The chemical problem posed by this site was one of mixed character. The target was the death domain-containing protein CRADD-like, from Eupercaria, and the surface in question was a greasy patch of aliphatic side chains, a proline and a phenylalanine, hemmed in by aspartates and glutamates. A binder had to bury nonpolar surface against the patch while answering the negative charge around it. Every structure and every effect on binding described here was computed; none was measured at the bench.

The target sequence was: MDPVHKDLLRAHRLELSGQLLVTDTIVPLLFQEDVLTEAHVQLIEAQLTDRKRTLKLLDLLPARGPRAFHAFIRALDEYSWVRDRLLLDLQTGPGPGPGTGPGPGPGTGPGPGPEPEPGPSGESRCR

The starting binder, a 64-residue minibinder, was: PSEEELEAIARRLRKRMKRIASKPKLSGEERAELKFLFREYLKVSRELEALRRARRARRAKKAQ

Here is the predicted structure of the unmutated complex.
């Protein structure tokens, strides 16, 4: 697997482990594409929780050759919001996340007008 | 079921799963069928492994 793809999956490891049910369709799709062997399938299925099954899959994928990343992406059809986020981050790199500065206001947007509330830190939490 | 019968069942299940998985986009019904077939495949594979393990153990004991 390309080191860029390995790094991307590592960066999203915790998010993926919390959002994916890999034993429903992801694992069988990867198995039919020969990305996973039967031994890999048994190892994933032996994990006791869905989170651990996802983590085991993520541990196995980097060694499964150059096709493994895109096969994984294709298998995420039911998880399109996850898939699209991964692809966006791949093209643009890690976004300007909270580590670059804690200042993105919710009002950076569209509302031209006197309505925008100042930042979220003050009022939305008082209640 | 014999080892040979289970191997035949496993091959049939895998062929059906491969046919579904080859489609570019799966409907909800096709995803449900793939999930069902995969669960059946895992049951058969576990039973096959158990039979093969038992056969290997008999052969190893006999060869001593």
């Amino acid at each position: 697997m390309d080191p860029v793809h390995k790094d991307l999956l590592r960066a999203h490891r915790l998010e993926l482990s919390g959002q994916l049910l890999v034993t429903d369709t992801i694992v069988p799709l990867l198995f039919q594409e020969d990305v996973l062997t039967e031994a890999h399938v048994q190892l994933i299925e032996a994990q006791l929780t869905d989170r651990k099954r996802t983590l085991k899959l993520l541990d196995l994928l980097p060694a499964r050759g150059p096709r493994a990343f895109h096969a994984f992406i294709r298998a995420l059809d039911e998880y399109s919001w996850v898939r699209d986020r991964l692809l966006l981050d791949l093209q643009t790199g890690p976004g300007p996340g909270p580590g670059t500065g804690p200042g993105p206001g919710p009002g950076t947007g569209p509302g031209p007008g006197p309505e925008p509330e100042p930042g979220p830190s003050g009022e939305s939490r008082c209640r | 079921p014999s080892e040979e019968e289970l191997e035949a069942i496993a091959r049939r299940l895998r062929k059906r799963m491969k046919r579904i998985a080859s489609k570019p986009k799966l409907s909800g019904e096709e995803r449900a069928e793939l999930k069902f077939l995969f669960r059946e495949y895992l049951k058969v594979s576990r039973e096959l492994e158990a039979l093969r393990r038992a056969r290997r153990a008999r052969r190893a004991k006999k060869a001593q």

The nonpolar part of the site comprised the target's Val27, Pro28, Leu29, Phe31 and Val41, and the acids included its Asp24, Asp34, Glu38, Glu45 and Glu78. Two binder helices were modelled against it. Helix 1 contributed Arg14, Met17 and Ala21, near target Phe31 and Gln32. Helix 2 contributed Arg31, Leu34, Lys35, Phe38, Tyr41, Leu42 and Ser45. This design was the first current lead.

The first mutant carried p.Leu42Tyr, on helix 2. Its predicted effect was strongly unfavorable for binding, and the lead was retained. Leu42 had rested against target Glu45; with tyrosine the model found no dependable placement for the binder. A plausible reason is that the larger, more polar ring did not fit where leucine had.

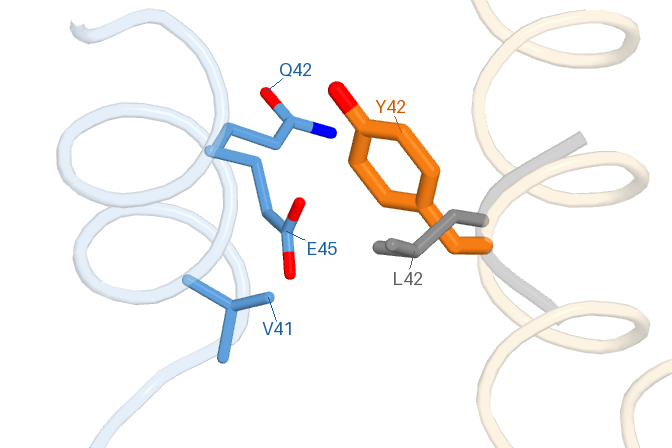
Close-up of p.Leu42Tyr, with the old side chain in gray, the new one in orange and target residues Val41, Gln42 and Glu45 in blue. Throughout, dashed lines are the polar contacts of just the one model drawn; the description keeps to bonds found in a majority of the models.

The next change was p.Lys18Ser, on helix 1. If tested, it was expected to come out ahead of the current lead, and it was carried forward. Both the long, charged lysine and the small, neutral serine made only marginal contact with target Gln32, so the contacts did not explain the predicted gain.

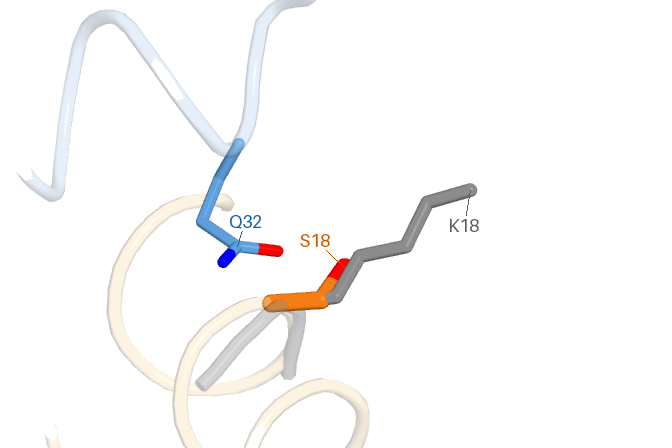
Close-up of p.Lys18Ser beside target Gln32.

In the third mutant, p.Tyr41Gly removed a whole side chain from helix 2. For the binder in complex with the target, this was predicted to be a strongly affinity-reducing change, and it was dropped. Tyr41 had lain against target Phe31 and Glu38 and hydrogen-bonded to Glu38. Glycine could offer neither interaction, which probably contributed to the loss of any trustworthy pose.

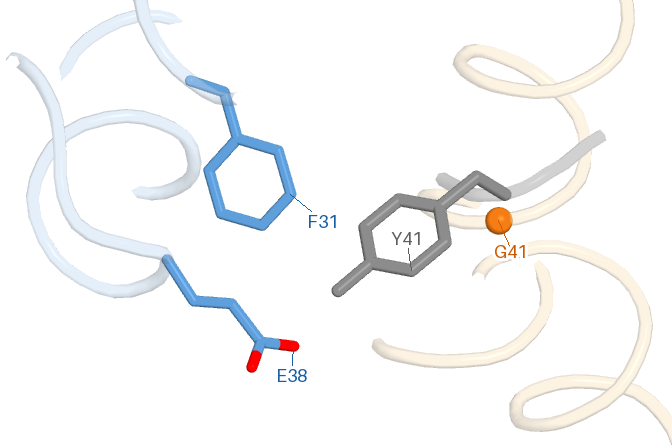
Close-up of p.Tyr41Gly, with target residues Phe31 and Glu38.

Two changes on helix 1 were then made together, p.Arg14Lys/p.Ala21Ile. The resulting complex was predicted to be much looser than with the current lead, which stayed in place. Arg14 had contacted target Phe31 and Gln32, hydrogen-bonded to the backbone of Phe31 and paired with Asp34, while Ala21 had touched Gln32. No reliable pose emerged for the double mutant. Lysine preserved the positive charge and isoleucine added bulk, but the pair could not show which change did the harm.

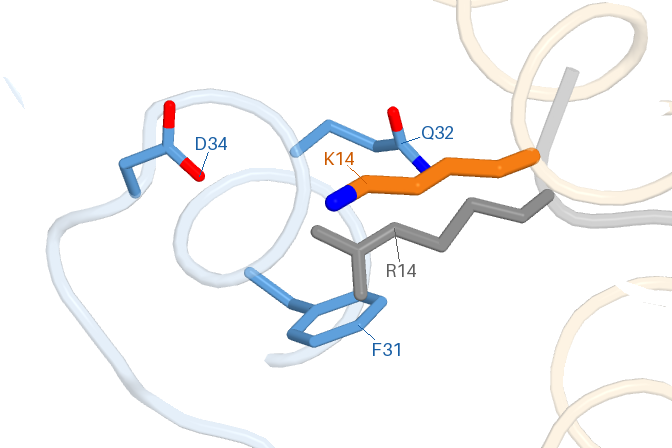
Close-up of the p.Arg14Lys change, with target residues Phe31, Gln32 and Asp34.

At the start of helix 2, p.Arg31His was tried. Binding-wise, the mutant was predicted to be impaired, and it was not kept. Arg31 had packed against target Thr25 and Glu78 and formed a salt bridge with Asp77. Histidine still touched all three residues but lost the salt bridge, and binder Arg39 lost its own with target Asp24. Histidine's weaker positive charge near neutral pH may account for the poorer result in this acidic corner.

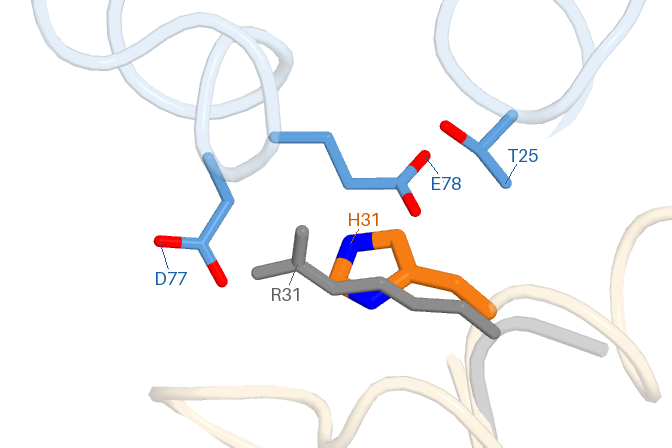
Close-up of p.Arg31His, with target residues Thr25, Asp77 and Glu78.

The mutant p.Leu34Trp placed a large aromatic side chain over the target's nonpolar patch. With it in place, predicted binding fell sharply, and the lead was unchanged. Leu34 had packed on target Pro28 and Leu29; the model gave no confident arrangement for tryptophan. Its bulk may have been too great for the space available in that lead.

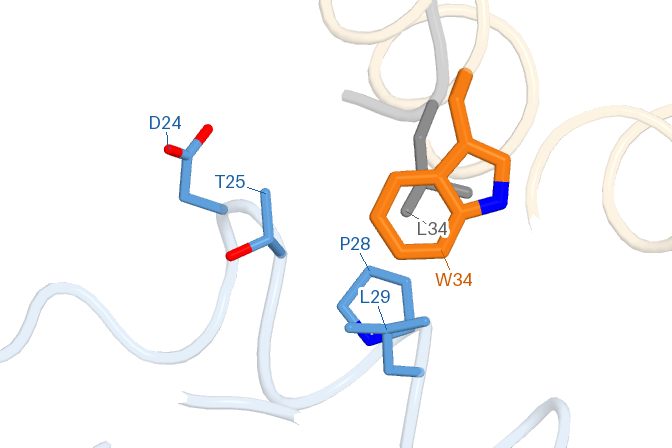
Close-up of p.Leu34Trp, with target residues Asp24, Thr25, Pro28 and Leu29.

A smaller enlargement followed on helix 1, p.Ala21Val. Its predicted effect was unfavorable for binding, and it was set aside. Valine kept the contact with target Gln32 and gained one with Leu29. Elsewhere, however, Arg14 lost its hydrogen bond to the backbone of target Phe31, Arg39 its salt bridge with Asp24, and Tyr41 its packing on Glu38. The added bulk may have cost more in polar contacts than it returned.

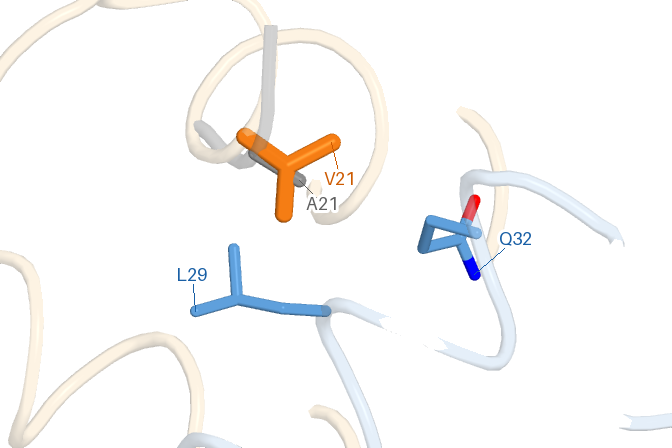
Close-up of p.Ala21Val, with target residues Leu29 and Gln32.

Position 41 was revisited with p.Tyr41Glu. If tested, this mutant was expected to fall far behind the current lead, which was retained. Tyrosine's packing on target Phe31 and Glu38, and its hydrogen bond to Glu38, gave way to a model without a confident pose. An acid facing an acid would be expected to repel, a likely part of the problem.

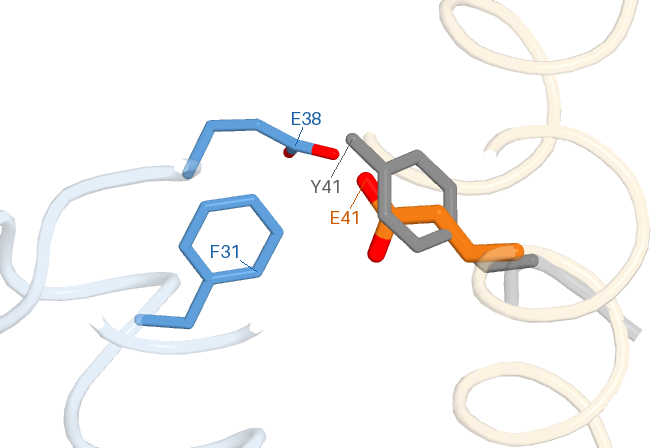
Close-up of p.Tyr41Glu, laid onto the earlier design's pose, with target residues Phe31 and Glu38.

Next, two changes already seen singly were combined as p.Leu34Trp/p.Tyr41Gly. For the binder in complex with the target, the pair was predicted to be affinity-enhancing, and it became the current lead. Trp34 packed on target Thr25, Pro28 and Leu29 and hydrogen-bonded to Gln32, whereas Gly41 made only slight contact with Phe31. Ser18 now packed on Gln32, Phe38 reached Phe31, and Lys35 hydrogen-bonded to the backbone of Asp24. In exchange, Ala21 lost its contact with Gln32, and Arg31 lost Thr25 and its salt bridge with Asp77. Since each change alone had been predicted to do great harm, the benefit belonged to the pair; perhaps removing the tyrosine made room for the tryptophan.

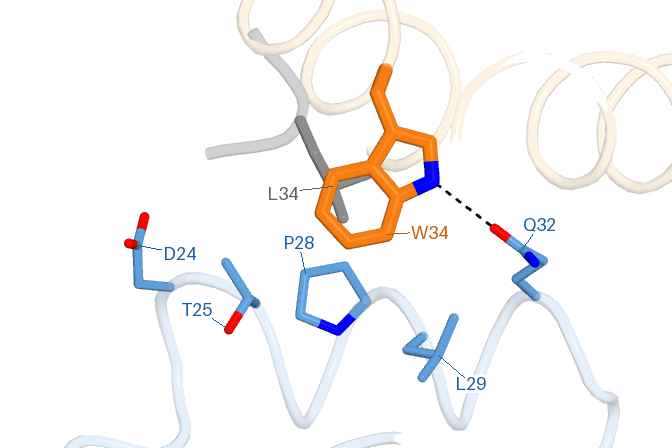
Close-up of the p.Leu34Trp change, with target residues Asp24, Thr25, Pro28, Leu29 and Gln32.

The change p.Glu49Ile lay further along helix 2. The complex was predicted to be much looser than with the current lead, and the change was rejected. Glu49 had made no steady contact with the target, and the isoleucine mutant had no confident pose, so the contacts offered no explanation.

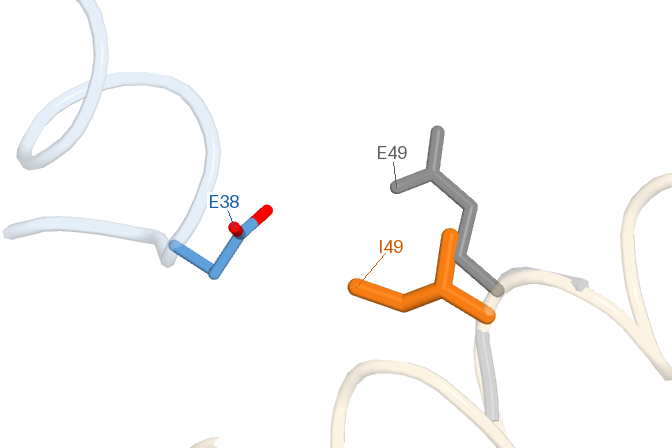
Close-up of p.Glu49Ile, laid onto the earlier design's pose, with target Glu38.

The change p.Arg14Lys was now tested by itself in the new lead. Binding-wise, the mutant was predicted to be improved, and it was carried forward. Arg14 had by then been packing only on target Gln32; Lys14 packed on both Phe31 and Gln32 and formed a salt bridge with Asp34. Binder Lys35 lost its packing on Asp24. The recovered charge pairing probably helped.

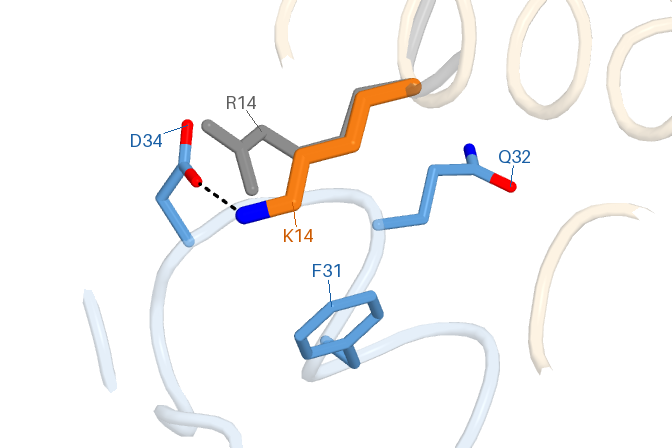
Close-up of p.Arg14Lys, with target residues Phe31, Gln32 and Asp34.

A second exchange of one basic residue for another, p.Arg46Lys, was made on helix 2. With it in place, predicted binding stayed about level, and the lead was not replaced. Arg46 had packed on target Glu38 and formed a salt bridge with it; lysine kept the packing but not the modelled salt bridge. Retention of the positive charge near an acid may explain why so little changed.

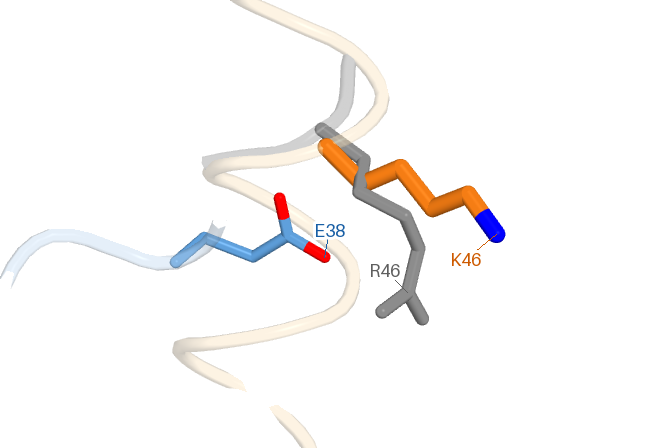
Close-up of p.Arg46Lys, with target Glu38.

With p.Lys14Leu, the positive charge at position 14 was removed. The predicted effect was strongly unfavorable for binding, and Lys14 was kept. It had packed on target Phe31 and Gln32 and paired with Asp34; the leucine mutant gave no confident pose. Leucine cannot answer the charge of Asp34, which likely mattered here.

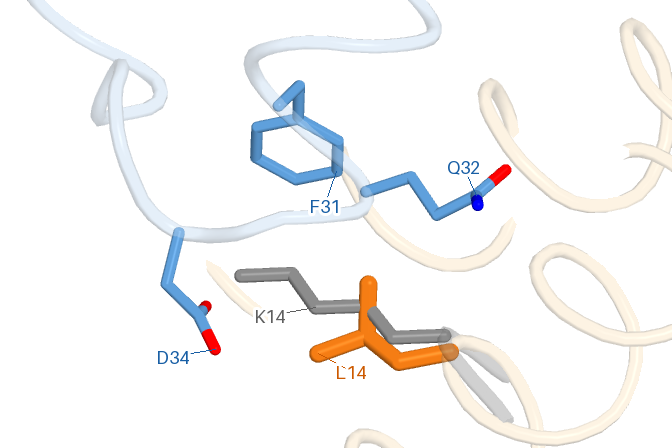
Close-up of p.Lys14Leu, laid onto the earlier design's pose, with target residues Phe31, Gln32 and Asp34.

On helix 2, p.Phe38Met exchanged an aromatic ring for a flexible chain. If tested, it was expected to come out far behind the current lead, which stood. Phe38 had packed on target Pro28, Phe31 and Val41, and no dependable pose remained with methionine. Nonpolar character alone was apparently not enough; the flat, rigid ring may have mattered.

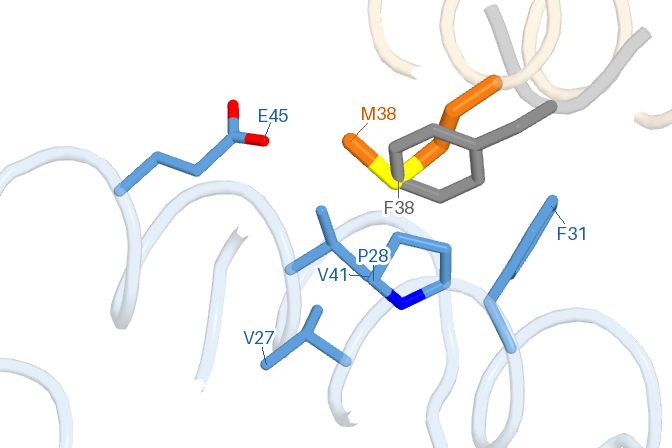
Close-up of p.Phe38Met, with target residues Val27, Pro28, Phe31, Val41 and Glu45.

The double mutant p.Trp34Phe/p.Arg39Ser altered two further positions on helix 2. For the binder in complex with the target, it was predicted to be affinity-reducing, and neither change was kept. Phe34 still packed on target Pro28 and Leu29 but lost Thr25 and the hydrogen bond to Gln32. Ser39 lost the salt bridge that Arg39 had made with Glu45, and Lys35 lost its packing on Pro28 and its hydrogen bond to the backbone of Asp24. Both substitutions removed interactions, so their shares could not be separated.

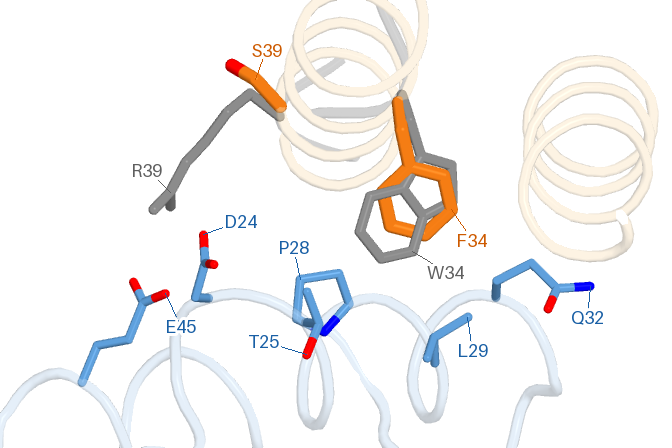
Close-up of p.Trp34Phe/p.Arg39Ser, with target residues Asp24, Thr25, Pro28, Leu29, Gln32 and Glu45.

Position 38 was then enlarged by p.Phe38Trp. The complex was predicted to be much looser than with the current lead, and Phe38 remained. Its packing on target Pro28, Phe31 and Val41 was replaced by a model with no confident pose. Tryptophan is aromatic too, so its greater size is the likelier difficulty.

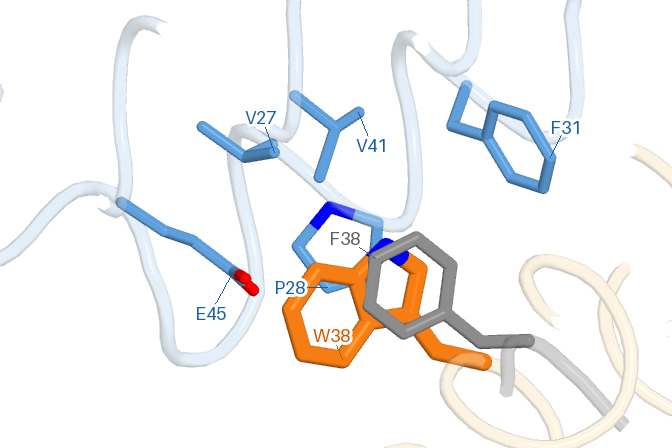
Close-up of p.Phe38Trp, with target residues Val27, Pro28, Phe31, Val41 and Glu45.

The mutant p.Met17Ser/p.Ser18Leu changed two neighbors on helix 1. Binding-wise, it was predicted to be severely impaired, and the lead was kept. Both new side chains still packed on target Gln32, but Lys14 lost its contact with Phe31 and Lys35 its contact with Pro28. Those losses may have contributed, though the two changes could not be judged apart.

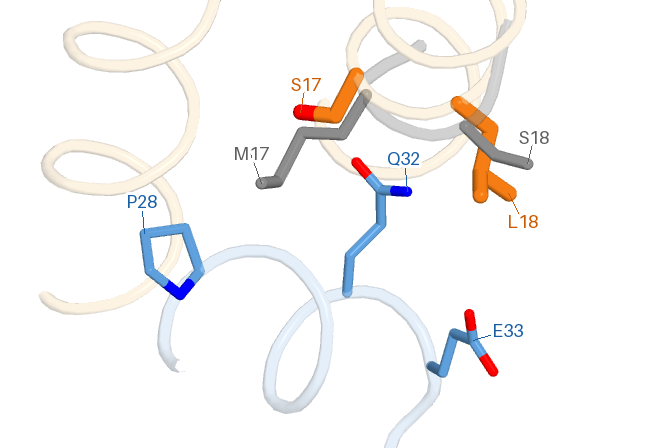
Close-up of p.Met17Ser/p.Ser18Leu, with target residues Pro28, Gln32 and Glu33.

The best design overall was therefore the lead established by p.Arg14Lys, which also carried p.Lys18Ser and p.Leu34Trp/p.Tyr41Gly. It was predicted to bind far better than the starting design.

The final binder sequence was: PSEEELEAIARRLKKRMSRIASKPKLSGEERAEWKFLFREGLKVSRELEALRRARRARRAKKAQ

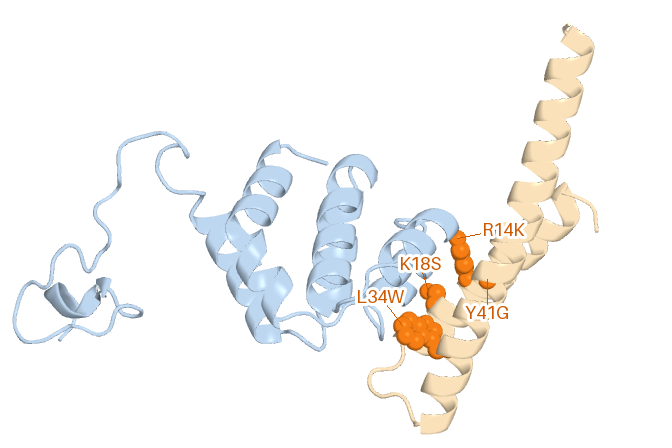
The whole final complex, with the target in pale blue, the binder in pale orange and the side chains that differ from the start shown as orange spheres.

Taken together, the predictions favored a binder that filled the target's nonpolar patch with closely matched side chains and met its acidic rim with positive charge. Phenylalanine was the best residue tried at position 38, where it packed on target Pro28, Phe31 and Val41; methionine and tryptophan both fared far worse. Tryptophan at position 34 suited Thr25, Pro28, Leu29 and Gln32, but only with glycine at position 41 was it predicted to help. Leucine was preferred to tyrosine at position 42, where in the final model it packed on Phe31, Glu38 and Val41.

Around the rim, a basic residue at position 14 appeared important for target Asp34, with lysine favored over arginine in the later lead. Arginine was preferred to histidine at position 31, near Glu78, while arginine and lysine served about equally at position 46, beside Glu38. Lys35, which was never varied, paired with Asp24 in the final model. Arg39 paired with Glu45, although its value was tested only alongside another change.

On helix 1, serine was favored over lysine at position 18, and alanine over valine at position 21. The predictions advised against placing an acid at position 41, near Glu38, against removing the charge at position 14, and against enlarging a well-packed residue without making room for it. They also cautioned against assuming that a position without target contacts, such as 49, could be changed freely.